# Nanobody edits against a MarR family regulator

The target was a MarR family transcriptional regulator from Acidimicrobiia, possibly a single domain of it. The site was a mostly helical surface with both nonpolar and acidic side chains, and the binder was a 119-residue nanobody.

Target sequence: MAEVDLTLAQYRVLVFVDGVDRPATEVARLLGVSPSTLTSVVDGLCGRDLVQRLSDPADGRRVVLSITDDGRARVARADAAVADRLSGLLARLGPERASAALDGLDLLNEAMDDYLREHFGGRR

Starting nanobody: QVQLVESGGGLVQAGGTLKLSCAASGSISSALSMAWYRQAPGKQRELVASISGSGTTNYADSVKGRFTISKDNAENTLYLRMNSLKPEDTAVYYCKAQSIRRFRRYDYWGQGTQVTVSS

Backbone model:
Amino acid sequence: MAEVDLTLAQYRVLVFVDGVDRPATEVARLLGVSPSTLTSVVDGLCGRDLVQRLSDPADGRRVVLSITDDGRARVARADAAVADRLSGLLARLGPERASAALDGLDLLNEAMDDYLREHFGGRR
Amino acid sequence: QVQLVESGGGLVQAGGTLKLSCAASGSISSALSMAWYRQAPGKQRELVASISGSGTTNYADSVKGRFTISKDNAENTLYLRMNSLKPEDTAVYYCKAQSIRRFRRYDYWGQGTQVTVSS
């Protein structure tokens, strides 16, 4: 995260809104933080022009978080940095253990998808 | 979006040489591995050769010593040099890339290039 000048919380917000606009309340729930904590994180992102606040078309009282072009570029760089680090860790295991680790990740992702479907309706 | 496009296939006599190329249209610089597969008519697609991000190669027994996999990261291109070709090497050859993003595995496949080895 330091390589791309993002905190973990900032990165997670960008991931949650990459490709989909989300109500701020939903993002706070996904992060497991209070609304005031989310507001602080989002203020930082907005000040850097990585996220913008919009009015919800369905309910003008709600704040919707939307990623900007600069935000998409920043999260893409963060994704690449994480992938590179994971690739390095997998290389230390050798081919057989790396394959097993990737199979394990597939299973954990299936479990996570089931959890999100039960608690958030499968929103992405 | 990543697309893989194979080229270099064709008709060659037994004992001949071909070099296949697989060009990526998107970024695959963080690919965990790349590979060549082949599928002969009526058979299952089988692994021919693979290369990891660190450069470790692996070959099917049937091609070991005859085929060489390599990649050029600057050109974003994977190669398969095939020497001493045999009629049983006749197949459609497919390029595959495997990457990871946000801890999820993604596979990308090319459309294939035909290699025909005549006796």
């Amino acid at each position: 995260m330091a390589e791309v000048d993002l905190t973990l919380a900032q990165y997670r917000v960008l991931v949650f809104v990459d490709g989909v606009d989300r109500p701020a309340t939903e993002v706070a729930r996904l992060l497991g933080v209070s609304p005031s904590t989310l507001t602080s994180v989002v203020d930082g992102l907005c000040g850097r022009d990585l996220v913008q606040r919009l009015s919800d078309p369905a309910d003008g009282r709600r704040v919707v978080l939307s990623i900007t072009d600069d935000g998409r570029a920043r999260v893409a760089r963060a994704d690449a940095a994480v992938a590179d680090r994971l690739s390095g860790l997998l290389a230390r295991l050798g081919p057989e253990r790396a394959s097993a680790a990737l199979d394990g990740l597939d299973l954990l992702n299936e479990a996570m998808d089931d959890y999100l479907r039960e608690h958030f309706g499968g929103r992405r | 979006q990543v697309q893989l496009v194979e080229s270099g296939g064709g008709l060659v006599q037994a004992g001949g040489t071909l070099k296949l190329s697989c060009a990526a249209s998107g970024s695959i610089s963080s690919a965990l591995s790349m590979a060549w597969y082949r599928q002969a008519p009526g058979k299952q697609r089988e692994l021919v050769a693979s290369i990891s991000g660190s450069g470790t190669t692996n070959y099917a027994d049937s091609v070991k010593g005859r085929f060489t996999i390599s990649k050029d990261n600057a050109e974003n291109t994977l190669y398969l040099r095939m020497n001493s070709l045999k009629p049983e090497d006749t197949a459609v050859y497919y390029c595959k890339a495997q990457s990871i993003r946000r801890f999820r595995r993604y596979d990308y496949w090319g459309q294939g290039t035909q290699v025909t080895v005549s006796s």

All structures and binding outcomes came from computed predictions, not measurements. Numbering is sequential along each chain, rather than by an antibody scheme. Each round edited the parent, meaning the best design up to that point.

## Round 1: p.Arg105Met

Binder Arg105, in CDR3, formed salt bridges with target Asp103 and Asp106, and lay against target Leu102, hydrogen-bonding to its backbone. Replacing it with methionine was predicted to weaken binding greatly. The variant could not be placed reliably, so its contacts were unknown, but losing the charge beside the aspartates was a plausible cause.

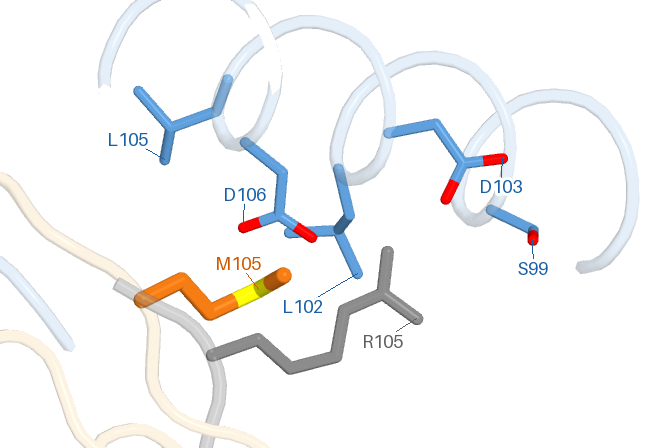
Close-up of p.Arg105Met near target Leu102, Asp103 and Asp106, with the old side chain gray, the new one orange and target residues blue. Each close-up shows one of several predicted models, with close polar atoms joined by dashes; some don't hold up in repeat predictions, and the text doesn't count them.

## Round 2: p.Ser52Tyr

Binder Ser52, in CDR2, had no consistent target contact. The tyrosine variant was predicted to bind more strongly than the parent, and replaced it. The ring met target Leu90 and Ala91, and the pose shifted. Binder Leu32 gained target Ala83, Leu86 and a backbone hydrogen bond to Ser87, while binder Arg101 and Arg102 lost their salt bridges to target Asp79. The added nonpolar contact probably outweighed those losses.

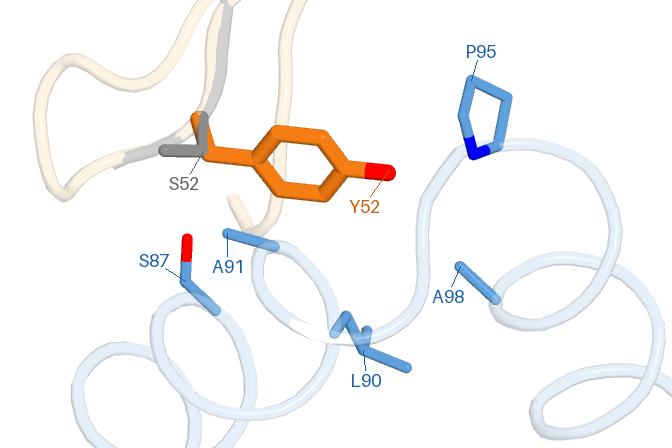
p.Ser52Tyr near target Leu90 and Ala91, with the old binder laid onto the new pose.

## Round 3: p.Leu32Tyr

Binder Leu32, in CDR1, nestled among target Ala83, Leu86, Ser87, Leu90 and Leu102. Following p.Leu32Tyr, the complex showed impaired binding in the model. Tyrosine lost target Ala83, Leu86 and the backbone bond to Ser87, and CDR2 contacts loosened too. The ring was probably too bulky here.

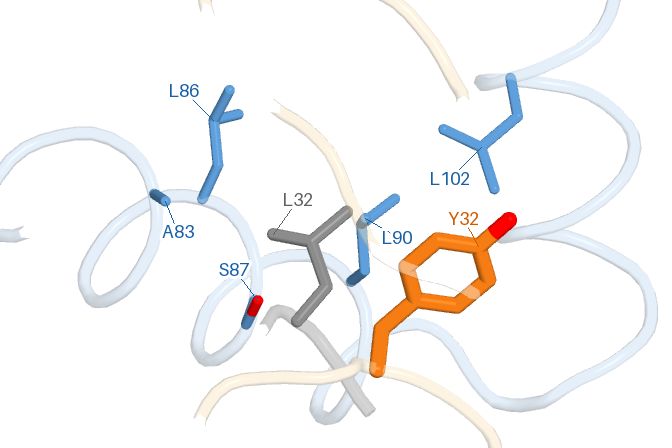
p.Leu32Tyr among target Ala83, Leu86, Ser87, Leu90 and Leu102.

## Round 4: p.Phe103Tyr

Binder Phe103, in CDR3, rested against target Tyr11 and Val82, its backbone hydrogen-bonded to target Asn109. For the tyrosine variant, binding was expected to be weaker than the parent's. The backbone bond survived, but the ring contacts did not, suggesting that the hydroxyl fitted poorly in these largely nonpolar surroundings.

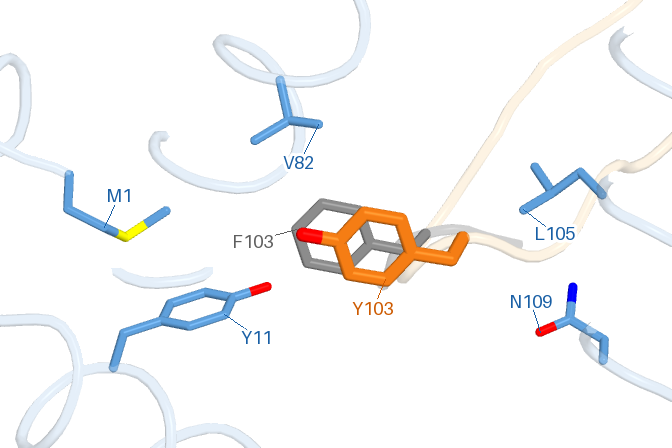
p.Phe103Tyr near target Tyr11, Val82 and Asn109.

## Round 5: p.Arg104Asn

Binder Arg104, in CDR3, lay along target Asn109 and formed a salt bridge with target Asp113. Per the model, asparagine probably impaired recognition severely. It hydrogen-bonded to Asn109 but, being short and neutral, could not replace the salt bridge. Binder Arg101 and Arg102 regained theirs with target Asp79, evidently without compensating.

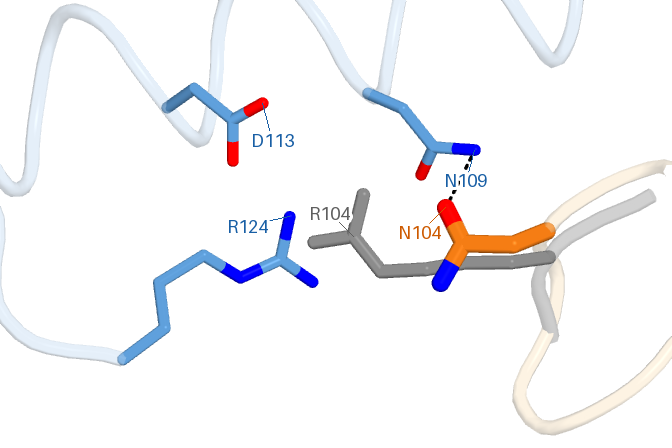
p.Arg104Asn near target Asn109, Asp113 and Arg124.

## Round 6: p.Gly53Tyr

Binder Gly53, in CDR2, made a backbone hydrogen bond to target Ser87. Tyrosine here left predicted binding about as it was, and the parent stayed. The bond, which needs no particular side chain, persisted, and the ring added no contact.

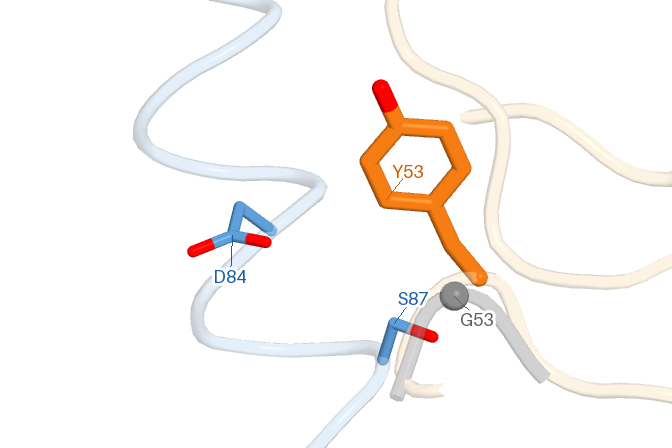
p.Gly53Tyr beside target Asp84 and Ser87.

## Round 7: p.Ile100Thr + p.Arg105Val

Binder Ile100, in CDR3, touched target Ala83 and Leu86, while binder Arg105 paired with target Asp103 and Asp106. This variant was predicted to bind far less strongly than the parent. Threonine kept only Ala83, and valine merely grazed the target, without salt bridges. Either loss could have contributed.

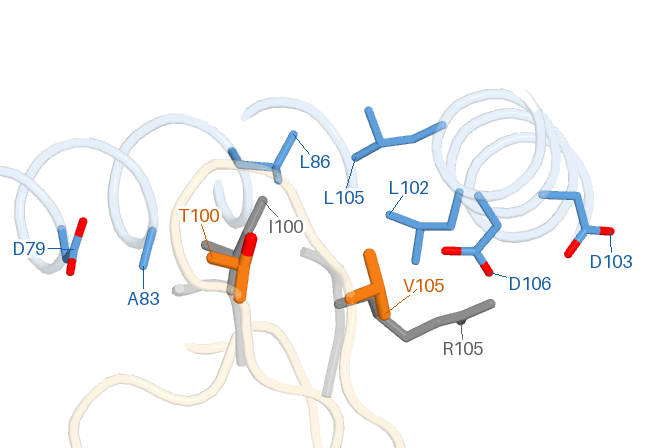
p.Ile100Thr + p.Arg105Val near target Ala83, Leu86, Asp103 and Asp106.

## Round 8: p.Asn58Ser + p.Arg105Leu

Binder Asn58, in CDR2, touched target Pro95, and binder Arg105 held its aspartate pairings. Following both edits, modelled binding was badly impaired. Serine almost lost Pro95. Leucine reached target Leu102 and Leu105 but could not pair with the acids. The missing charge was a likely factor, though the edits were not separated.

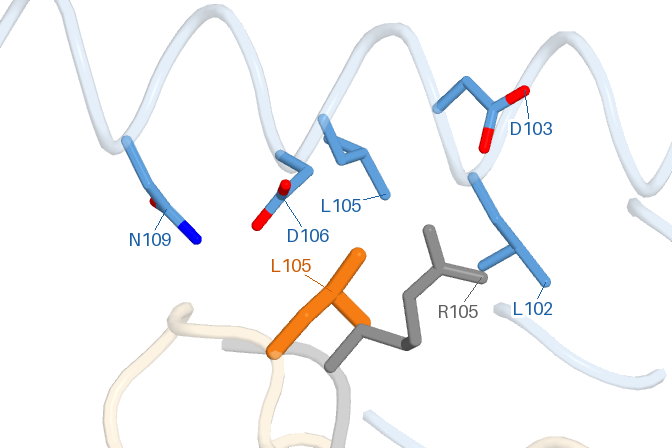
p.Arg105Leu near target Leu102, Asp103, Leu105 and Asp106.

## Round 9: p.Gly53Leu

Binder Gly53 offered only its backbone bond to target Ser87. For the leucine variant, binding was expected to be on par with the parent's, and the edit was not kept. Leucine preserved the bond and added contact with target Ala83, Asp84 and Ser87. The contacts did not explain why this brought no gain.

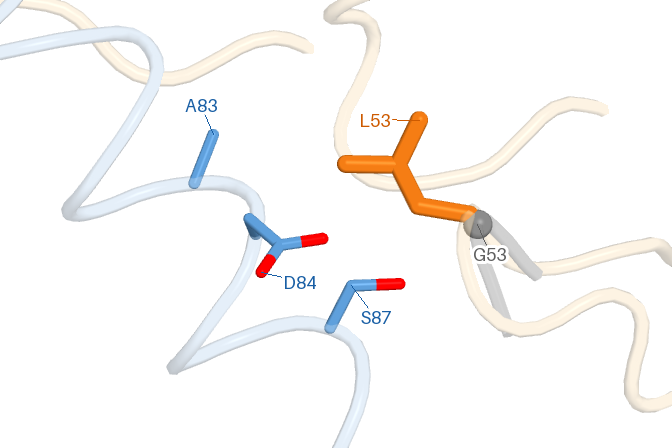
p.Gly53Leu beside target Ala83, Asp84 and Ser87.

## Round 10: p.Asn58Gln + p.Arg104Met

Binder Asn58 met target Pro95, and binder Arg104 met target Asn109 and Asp113. Per the model, these edits probably damaged recognition heavily. Glutamine retained Pro95, whereas methionine only brushed target Asn109 and Arg124. As in round 5, the lost salt bridge was the likelier cause, though it was not isolated here.

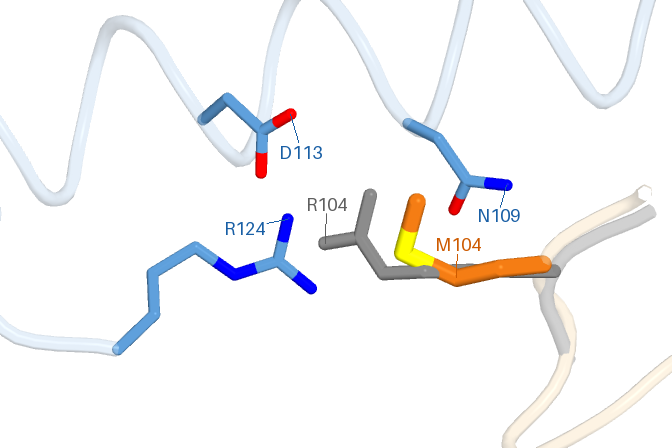
p.Arg104Met near target Asn109, Asp113 and Arg124.

## Round 11: p.Ile100Lys

Binder Ile100 sat against target Ala83 and Leu86. Lysine there was predicted to weaken binding sharply. No dependable pose emerged, so the reason remained uncertain, but burying a charge against nonpolar residues is usually costly.

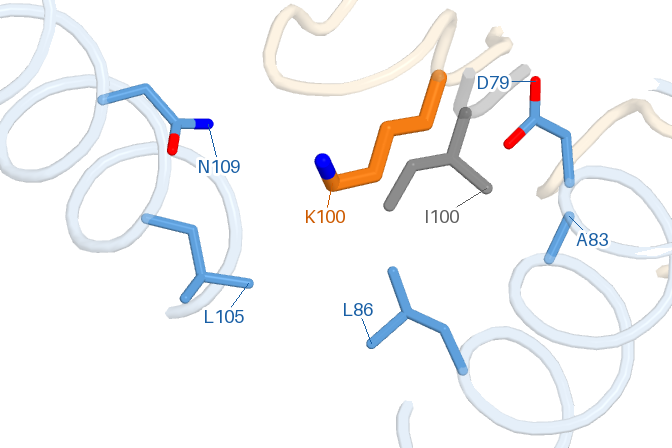
p.Ile100Lys near target Asp79, Ala83 and Leu86.

## Round 12: p.Phe103Ile + p.Arg104Gln

Binder Phe103 contacted target Tyr11 and Val82, and binder Arg104 paired with target Asp113. The variant's predicted binding fell far below the parent's. Isoleucine kept the backbone bond to target Asn109 but traded the ring's partners for target Leu105. Glutamine scarcely reached Asn109 or Asp113. Both changes may have mattered.

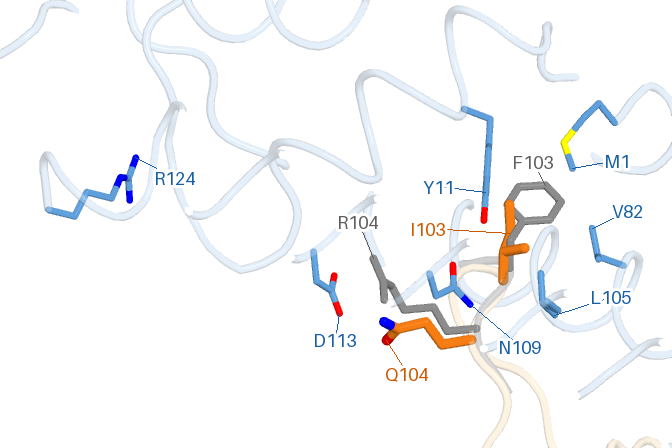
p.Phe103Ile + p.Arg104Gln near target Tyr11, Val82, Leu105, Asn109 and Asp113.

## Round 13: p.Ile100His

Binder Ile100 made nonpolar contact with target Ala83 and Leu86. With histidine, the complex showed greatly impaired binding in the model. The ring touched target Leu86 and Leu105 but lost Ala83, and binder Phe103 lost target Val82. A flat, polar ring probably suited this patch poorly and disturbed the loop.

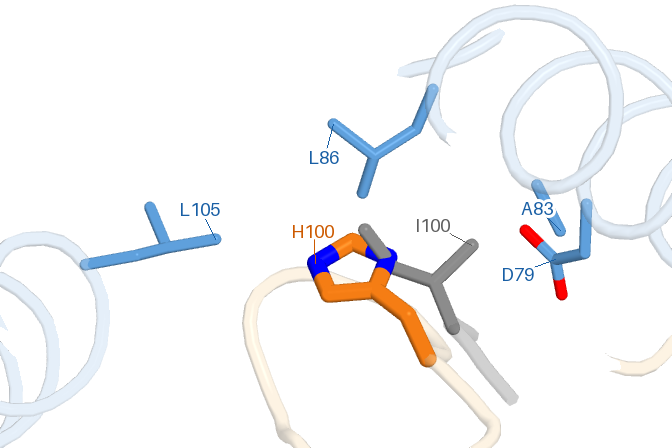
p.Ile100His near target Ala83, Leu86 and Leu105.

## Round 14: p.Arg105Gly

Binder Arg105 lay against target Leu102 and bridged to target Asp103 and Asp106. For the glycine variant, binding was expected to be far weaker than the parent's. Only faint contact with Asp106 remained. Every replacement tried here had removed the positive charge, which pointed to the salt bridges as the common loss.

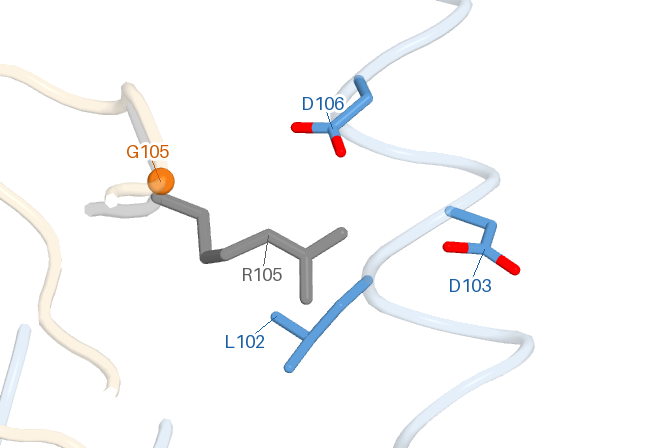
p.Arg105Gly near target Leu102, Asp103 and Asp106.

## Round 15: p.Ile100Leu

Binder Ile100 again began against target Ala83 and Leu86. Per the model, leucine probably enhanced recognition, and this variant became the parent. Leucine kept both contacts and added target Val82. Moving the branch one carbon outward likely improved the fit without introducing the polarity of threonine, lysine or histidine.

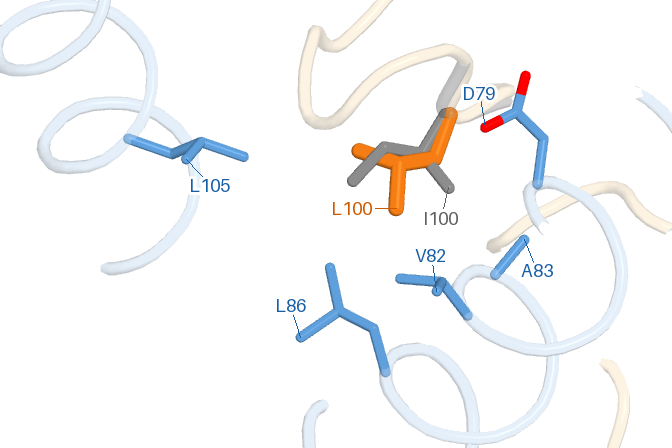
p.Ile100Leu against target Val82, Ala83 and Leu86.

## Round 16: p.Asn58His + p.Arg102Lys

Binder Asn58 touched target Pro95. Binder Arg102, in CDR3, met target Val15, with a salt bridge to Asp18 and a backbone bond to Asp79. Together the edits were predicted to strengthen binding, and both were carried forward. Histidine spread across target Ala91, Gly94 and Pro95, while lysine kept arginine's interactions and lay closer against Asp18. Either could have supplied the gain.

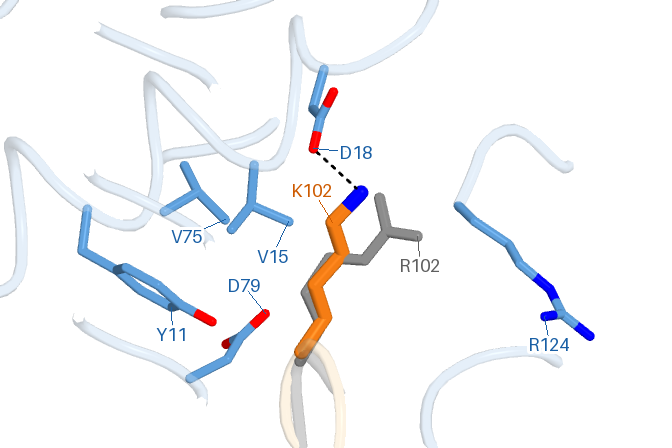
p.Arg102Lys near target Val15, Asp18 and Asp79.

## Round 17: p.Arg101Lys

Binder Arg101, in CDR3, only grazed target Asp79. The lysine variant was predicted to bind about as strongly as the parent, which was retained. Lysine was equally peripheral, so the swap probably had little to alter.

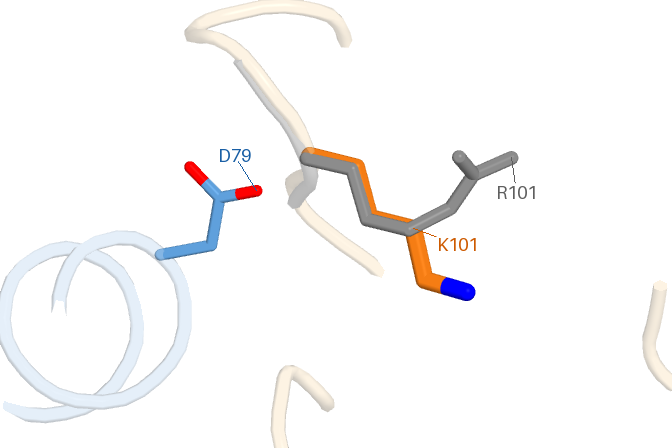
p.Arg101Lys near target Asp79.

## The resulting design

The best design carried p.Ser52Tyr + p.Asn58His + p.Ile100Leu + p.Arg102Lys. It was predicted to bind far better than the start, with a confidently modelled interface.

Final nanobody: QVQLVESGGGLVQAGGTLKLSCAASGSISSALSMAWYRQAPGKQRELVASIYGSGTTHYADSVKGRFTISKDNAENTLYLRMNSLKPEDTAVYYCKAQSLRKFRRYDYWGQGTQVTVSS

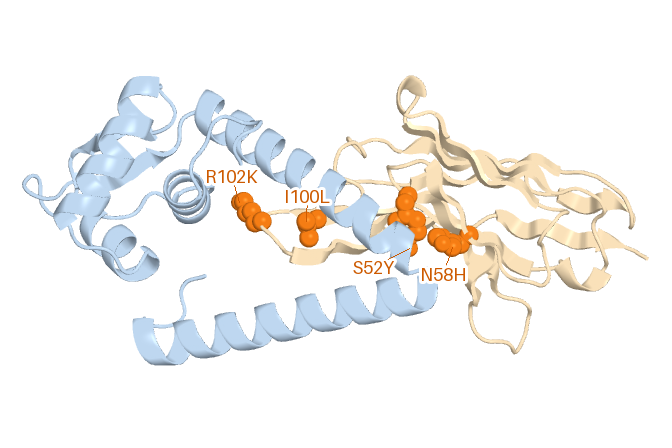
The whole final complex, with the target pale blue, the binder pale orange and side chains that differ from the start as orange spheres.

## What this target wants from a binder

The predictions favored a nonpolar center flanked by positive charges. Binder Arg104 paired with target Asp113, and binder Arg105 with target Asp103 and Asp106. Every variant that neutralized either arginine fared far worse.

In the center, they favored leucine at binder positions 32 and 100, against the target helix bearing Ala83 and Leu86, and phenylalanine at binder position 103, against target Tyr11 and Val82. Tyrosine at 32 or 103 and polar or charged side chains at 100 were disfavored.

In CDR2, binder Tyr52 usefully covered target Leu90 and Ala91. Binder His58, over target Pro95, and binder Lys102, paired with target Asp18, were favored as a pair but never tested apart. Binder positions 53 and 101 tolerated the edits tried, without predicted benefit.